# Binder mutations against a GNAT family acetyltransferase

The target is an N-acetylglutamate synthase-like GNAT family acetyltransferase from Pseudomonadota.

Target sequence: MPDDWLAYQNNSKLIQSDITFKAISDKDMAFLCELYATTRWEEVLQAPWNDQQRLDFLKQQFEAQHKHYLSHYPKAEKLIIKQNKKQIGRIYIDRDETSICLIDVAILPSHRGHGLGTQLLQELLIEAQDDNKKVVIHVENFNPAYAWYLKHGFKQVEDKGVYQYMEWYPE

Starting minibinder sequence: MTFREALEQLLEEVKDEKKKKQLRALIKEADKVDKDSPYAQLFIESAQRAKIEVKKGGAITREQFSLFQMAINEYQQ

Predicted complex (target, then binder):
Amino acid sequence: MPDDWLAYQNNSKLIQSDITFKAISDKDMAFLCELYATTRWEEVLQAPWNDQQRLDFLKQQFEAQHKHYLSHYPKAEKLIIKQNKKQIGRIYIDRDETSICLIDVAILPSHRGHGLGTQLLQELLIEAQDDNKKVVIHVENFNPAYAWYLKHGFKQVEDKGVYQYMEWYPE
Amino acid sequence: MTFREALEQLLEEVKDEKKKKQLRALIKEADKVDKDSPYAQLFIESAQRAKIEVKKGGAITREQFSLFQMAINEYQQ
Repeated sequence: MPDDWLAYQNNSKLIQSDITFKAISDKDMAFLCELYATTRWEEVLQAPWNDQQRLDFLKQQFEAQHKHYLSHYPKAEKLIIKQNKKQIGRIYIDRDETSICLIDVAILPSHRGHGLGTQLLQELLIEAQDDNKKVVIHVENFNPAYAWYLKHGFKQVEDKGVYQYMEWYPE
Repeated sequence: MTFREALEQLLEEVKDEKKKKQLRALIKEADKVDKDSPYAQLFIESAQRAKIEVKKGGAITREQFSLFQMAINEYQQ
């Protein structure tokens, strides 16, 4: 998915035909915060808080993450995933001459279970293969996505204590 | 009590070596949690509850480890 990842046509079998992509803007911040909260809700349920405290904390965490990504990945392609014009997820990708970093991918719970996450990852791996680049990720400890990345050919390269650094290599 | 001290007390009760290693990694970073933060006391309580469950023969859950990491986390990948 080189420079035109945003606009696939109906002939692509790897991405569902009703899926489109849009670069994030300030108008998307409420959605991105909501999406973030859905990805962390089960963890904050473990805290002895009420739901408003959980949401306030998650908003603070989202804002810190967003600022960090803008500062550390200023050139990254940061996309909203849409289905039938509805915002349903995000995918953030940073590319350099030798590697593609999948910074984050998330889909709303209501839209999971249809293979979209796997299709997105496979499209990224096809791009990486075509460009002869490795794909790199950082996975927090205990994130169930770790096994999903292993299944798709990623290898753990370094245990950094609180997260795992994983790489995928083109053939 | 600090969040680091609460995690250290939890570590004393854990027997599984993999989970001990994971707790040590969290403890190494735990001072990033400001003791005066409004969230610090709530994270301390979460660690204390996990300690009670481990003493009763339970285990630290994945969700509890993830919560502890969120308390510390400058890295969201």

All structures and effects on binding are computed predictions, and none has been tested experimentally.

## Tyr39→Trp

In the model, Tyr39→Trp appears beneficial to binding. Tyr39, in the binder's third helix, rests against target Trp49 and Phe57 and hydrogen-bonds to Gln60. Tryptophan keeps the Phe57 contact and the hydrogen bond, trading Trp49 for target Gln53 and Asp56, while binder Tyr75 gains contact with target Ala64. The larger ring probably covers more of this partly aromatic surface. This variant becomes the parent sequence.

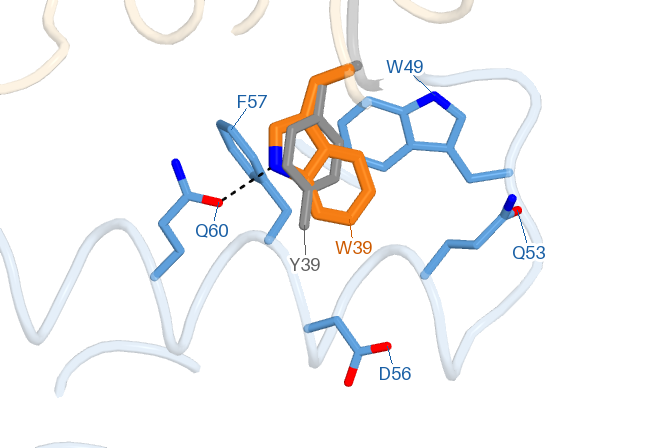
Tyr39→Trp, with the old side chain in gray, the new one in orange, and target Trp49, Gln53, Asp56, Phe57 and Gln60 in blue. These views use one predicted model apiece and draw its polar contacts as dashes; the text counts only contacts that most of the models share.

## Glu74→Leu

The Glu74→Leu variant is predicted to bind the target worse. Glu74, in the binder's terminal loop, has no stable contact, whereas leucine reaches target Gln60 and Gln61. Binder Trp39 gains packing against Gln60, but Tyr75 loses target Ala64 and Gln65, and Leu67 loses target Glu43. A hydrophobic group against polar glutamines may not repay those losses. The parent sequence stays.

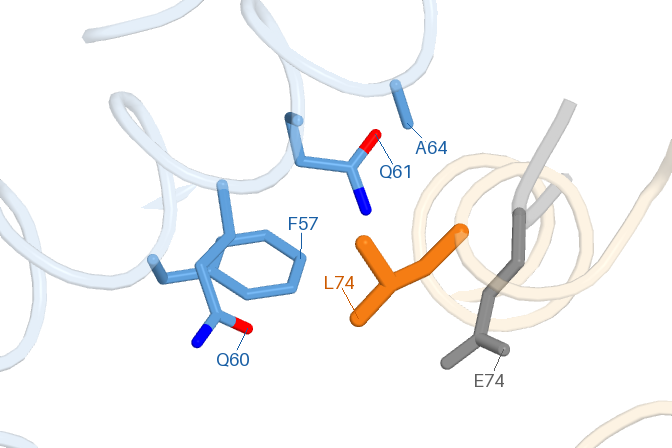
Glu74→Leu near target Phe57, Gln60, Gln61 and Ala64.

## Gln69→Phe/Asn73→Ser

Should Gln69→Phe/Asn73→Ser be made, recognition of the target is expected to continue largely unaltered. In the fourth helix, phenylalanine keeps Gln69's contact with target Val162 and adds Glu140. In the following loop, Asn73 only grazes target Gln61, Glu140 and Tyr163, and serine grazes just Gln61. Binder Lys21 also gains a salt bridge to target Asp159, but there is no net benefit and the pair is dropped.

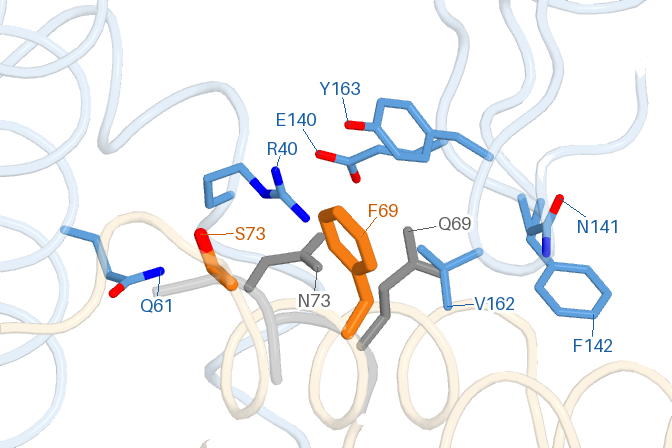
Gln69→Phe/Asn73→Ser with target Gln61, Glu140, Val162 and Tyr163.

## Leu67→Ala

Variant Leu67→Ala is predicted to be strongly affinity-lowering. From the fourth helix, Leu67 nestles against target Glu43, Val44, Gln46 and Ala47, where a helix runs into a loop. With alanine, no reliable bound arrangement emerges, so its contacts cannot be interpreted. Leucine probably supplies a hydrophobic anchor that a methyl group cannot replace, and it is retained.

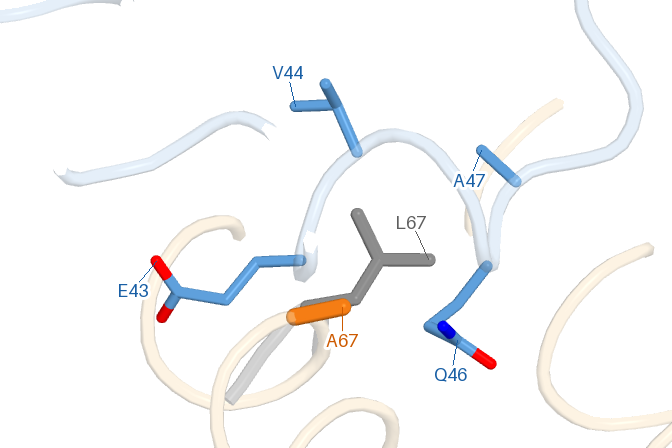
Leu67→Ala beside target Glu43, Val44, Gln46 and Ala47.

## Gln69→Glu

My guess from the model is that Gln69→Glu leaves binding about unchanged. Glutamate keeps the contact with target Val162, adds Glu140 and Phe142, and hydrogen-bonds to Asn141. It also brings a negative charge close to that of Glu140, and repulsion may cancel the gains. The parent sequence keeps glutamine.

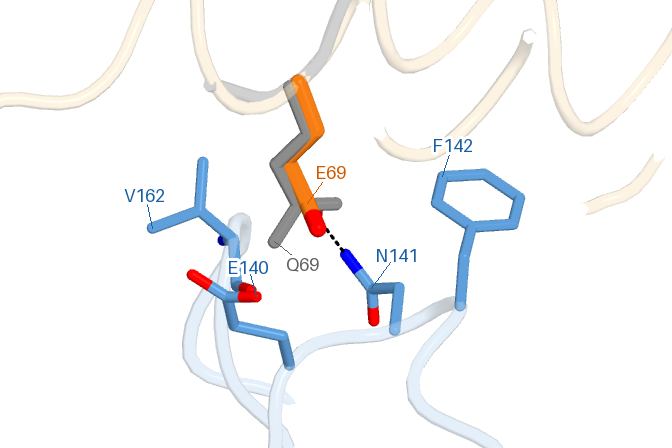
Gln69→Glu with target Glu140, Asn141, Phe142 and Val162.

## Tyr75→Trp

Modelled in complex with the target, the Tyr75→Trp variant is seemingly no different as a binder. Tyr75, in the terminal loop, lies along target Ala64, Gln65 and His68. Tryptophan keeps these and also reaches target Tyr36. Either ring apparently covers this helix face adequately, and tyrosine stays.

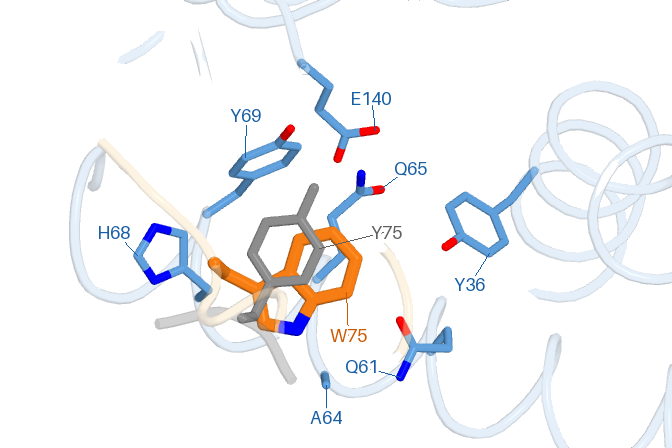
Tyr75→Trp with target Tyr36, Ala64, Gln65 and His68.

## Trp39→Lys/Phe65→Ile

Trp39→Lys/Phe65→Ile appears highly detrimental to predicted binding. Lysine preserves the hydrogen bond to target Gln60 but gives up the packing against Gln53, Asp56 and Phe57. In the fourth helix, isoleucine loses Phe65's contact with target Phe142. Binder Met70 and Tyr75 also lose contacts. Removing two aromatic rings from aromatic partners plausibly explains the decline, though their shares cannot be separated. Both mutations are discarded.

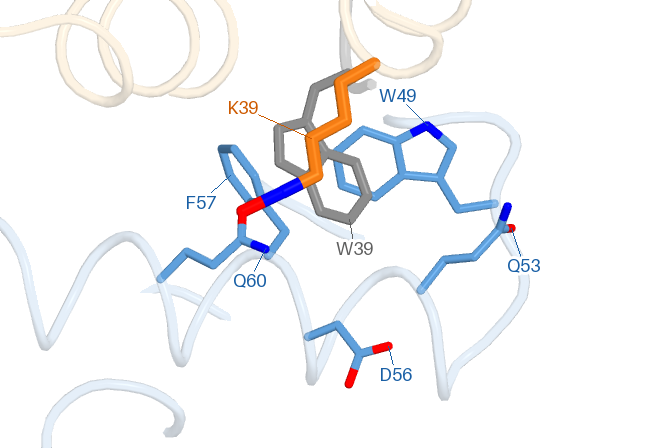
Trp39→Lys with target Trp49, Gln53, Asp56, Phe57 and Gln60.

## Trp39→Pro

The Trp39→Pro variant is expected to bind the target far worse. Proline makes no lasting contact, forfeiting both the packing around target Phe57 and the hydrogen bond to Gln60. Lacking a backbone amide hydrogen, it may also disturb the helix. Binder Lys21, Ala25 and Glu45 gain contacts, which do not compensate. This single mutation supports the importance of Trp39, which stays.

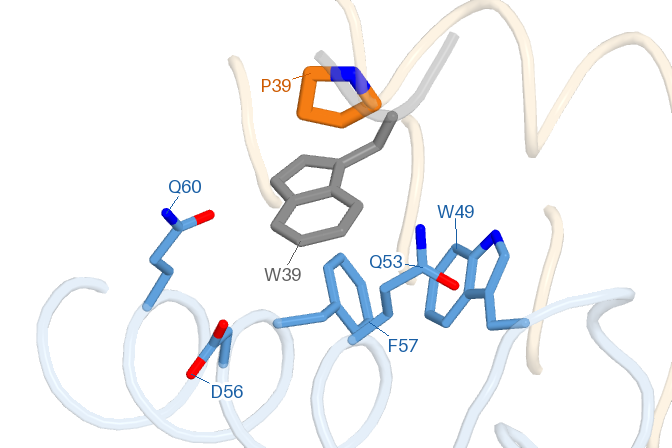
Trp39→Pro with target Trp49, Gln53, Asp56, Phe57 and Gln60.

## Arg49→Leu

Should Arg49→Leu be made, predicted recognition of the target will stay much the same. Both side chains reach from the third helix to target Pro48. The contact probably relies on nonpolar carbons, which both offer, more than on charge. The parent sequence is unchanged.

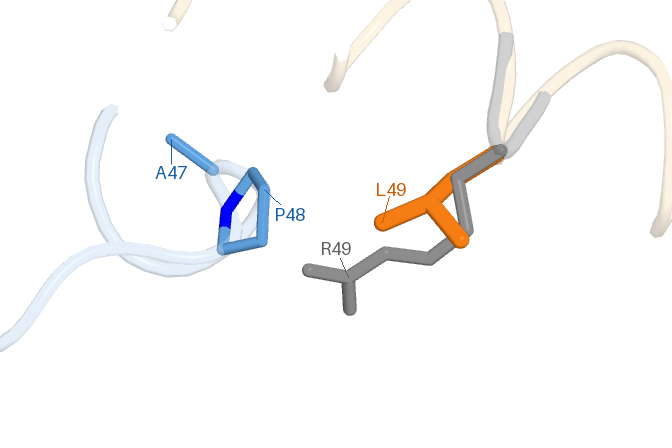
Arg49→Leu beside target Ala47 and Pro48.

## Leu42→Gly

Variant Leu42→Gly is computed to be strongly affinity-enhancing. Leu42, in the third helix, leans on target Trp49, while glycine only brushes Pro48 and Trp49. Binder Lys21 gains a salt bridge to target Asp159, Ala25 meets target Gly161, and Glu45 meets target Pro48, though Leu67 loses target Val44.

The same three gains accompany Trp39→Pro, so they are not a sufficient explanation. Removing bulk may let the helix settle better against the target's Pro48–Trp49 loop, outweighing glycine's usual cost to helix stability. This variant becomes the parent sequence.

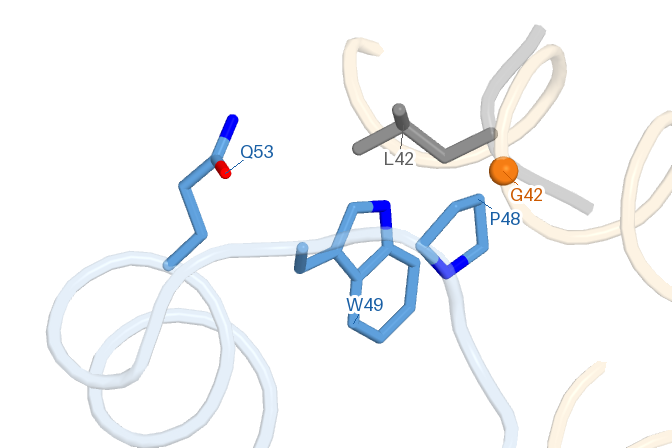
Leu42→Gly near target Pro48, Trp49 and Gln53.

## Glu45→Asp/Gln76→Met

My guess from the prediction is that Glu45→Asp/Gln76→Met leaves binding essentially unchanged. The shorter acid in the third helix still touches target Pro48. Near the binder's end, methionine reaches target Val162, where glutamine had no stable partner. This hydrophobic contact may be too peripheral to matter, and neither mutation is kept.

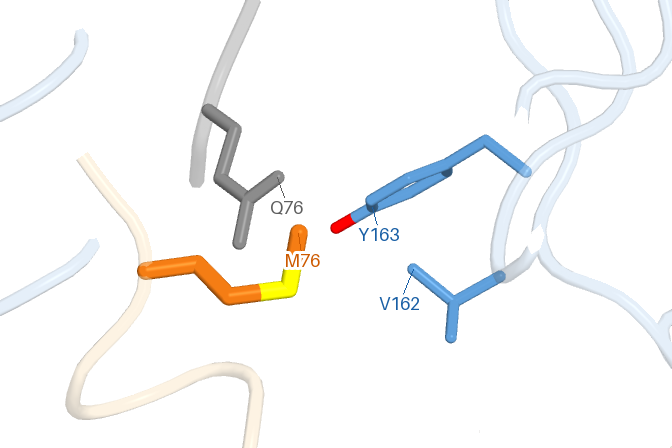
Gln76→Met near target Val162 and Tyr163, with the old binder superimposed on the new pose.

## Gln22→Asn

In its modelled complex, the Gln22→Asn variant seems to bind about as well as the parent sequence. Both amides sit against target Phe142 from the second helix, and binder Ile72 picks up target Val162. Side-chain length seems to matter little here, and glutamine stays.

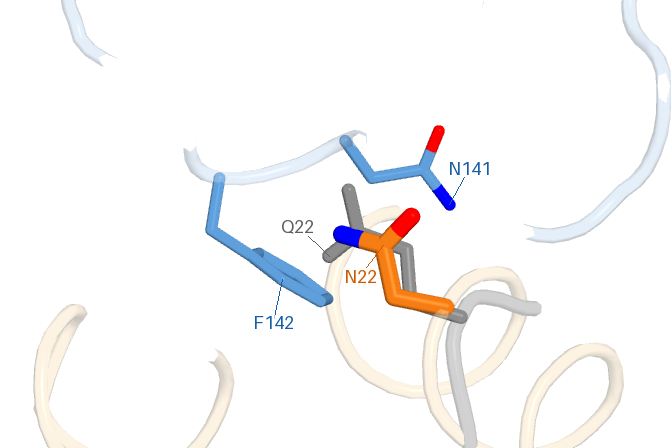
Gln22→Asn beside target Asn141 and Phe142.

## Trp39→Gly/Tyr75→Asn

In the model, Trp39→Gly/Tyr75→Asn appears severely detrimental to binding. In the parent sequence, Trp39 spans target Trp49, Gln53, Asp56 and Phe57 and hydrogen-bonds to Gln60, whereas glycine merely skims Trp49. Asparagine loses Tyr75's hold on target Ala64, Gln65 and His68. Both losses of aromatic surface could contribute, though the cost at position 75 is not isolated. The pair is discarded.

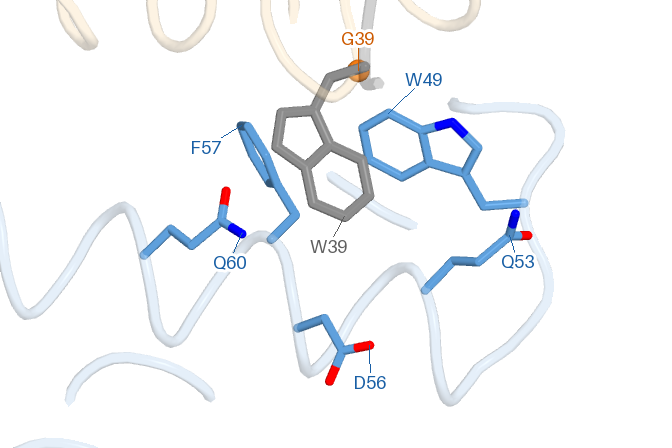
Trp39→Gly with target Trp49, Gln53, Asp56, Phe57 and Gln60.

## Glu74→Gln

The Glu74→Gln variant is predicted to bind the target about as well. Glutamate has no persistent partner, and glutamine only grazes target Gln61 and Ala64. Together with the leucine result, this suggests that the position suits a polar side chain but needs no charge. The mutation is not adopted.

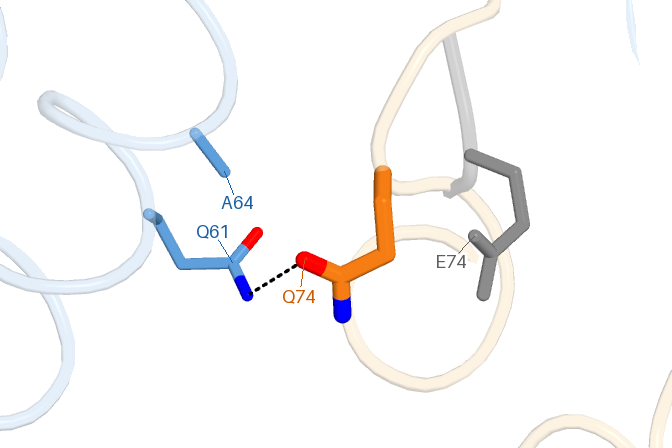
Glu74→Gln near target Gln61 and Ala64.

## Val14→Thr

Should Val14→Thr be made, modelled recognition of the target will hardly change. Neither residue engages the target from this binder loop, and their similar shapes probably leave the fold undisturbed. Valine stays.

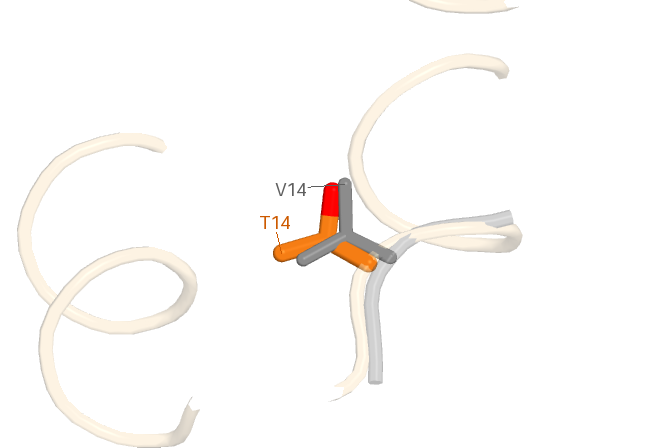
Val14→Thr, with no target residue close enough to be drawn.

## Ser66→Gly/Glu74→Asp

Variant Ser66→Gly/Glu74→Asp is predicted to be affinity-enhancing. Ser66, in the fourth helix, rests against target Glu43, while glycine only lightly meets Arg40 and Glu43. Asp74, like glutamate, has no stable contact. Binder Gln22 gains target Asn141 and Ile72 gains target Val162, while Gln69 loses its packing and backbone hydrogen bond with Val162. A small repositioning of the helix is plausible, but the contacts do not clearly explain the gain, and neither mutation can be credited alone. Both enter the parent sequence.

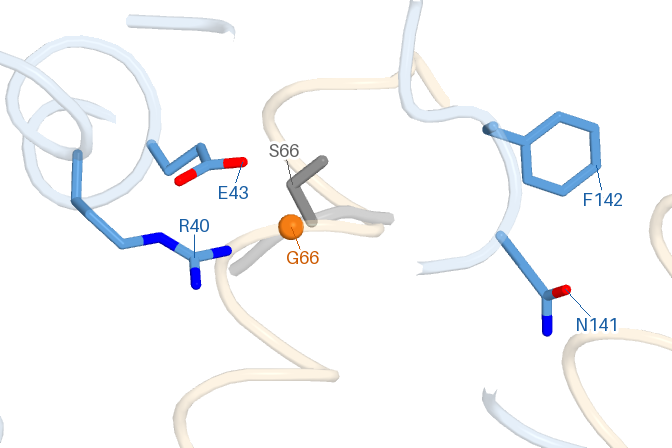
Ser66→Gly with target Arg40, Glu43, Asn141 and Phe142.

## Lys18→Leu/Glu45→Ala

My guess from the model is that Lys18→Leu/Glu45→Ala leaves binding roughly unchanged. In the second helix, leucine reaches target Phe142, where lysine had no steady partner. Alanine preserves Glu45's contact with target Pro48, suggesting that a short side chain suffices. Binder Arg49 trades Pro48 for a hydrogen bond to the backbone of target Gln46, and Leu67 gains target Trp49. Neither mutation is carried forward.

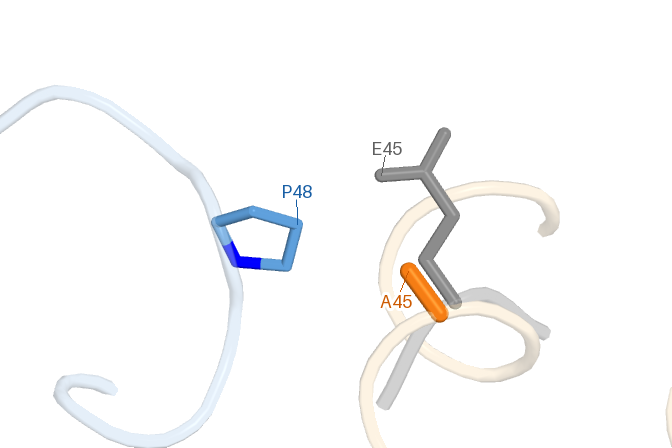
Glu45→Ala beside target Pro48.

## Final design

The best design carries Tyr39→Trp/Leu42→Gly/Ser66→Gly/Glu74→Asp. It is predicted to bind far better than the starting design, with a confidently modelled interface.

Final sequence: MTFREALEQLLEEVKDEKKKKQLRALIKEADKVDKDSPWAQGFIESAQRAKIEVKKGGAITREQFGLFQMAINDYQQ

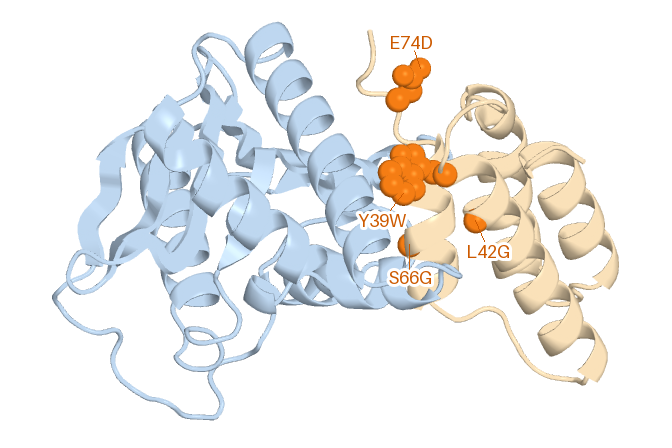
The whole final complex, with the target in pale blue, the binder in pale orange and the side chains that differ from the start as orange spheres.

## What the predictions favor

The predictions favor two anchors on the binder: tryptophan at 39, covering the target's Trp49–Phe57 surface and hydrogen-bonding to Gln60, and leucine at 67, against target Glu43, Gln46 and Ala47. Binder Phe43 and Met70 also contact target Phe57, though neither is varied here. Aromatic rings seem worth keeping at binder 65, facing target Phe142, and at 75, facing target Ala64, Gln65 and His68, although they are removed only in double mutants.

Glycine is favored at binder 42, and glycine at 66 together with aspartate at 74. Positions 14, 18, 22, 45, 49, 69, 73 and 76 tolerate the substitutions tried, and extra contacts there bring no clear predicted gain. The changes to avoid are losing the aromatic ring at 39, shortening Leu67 to alanine, and placing leucine at 74 beside the target's glutamines.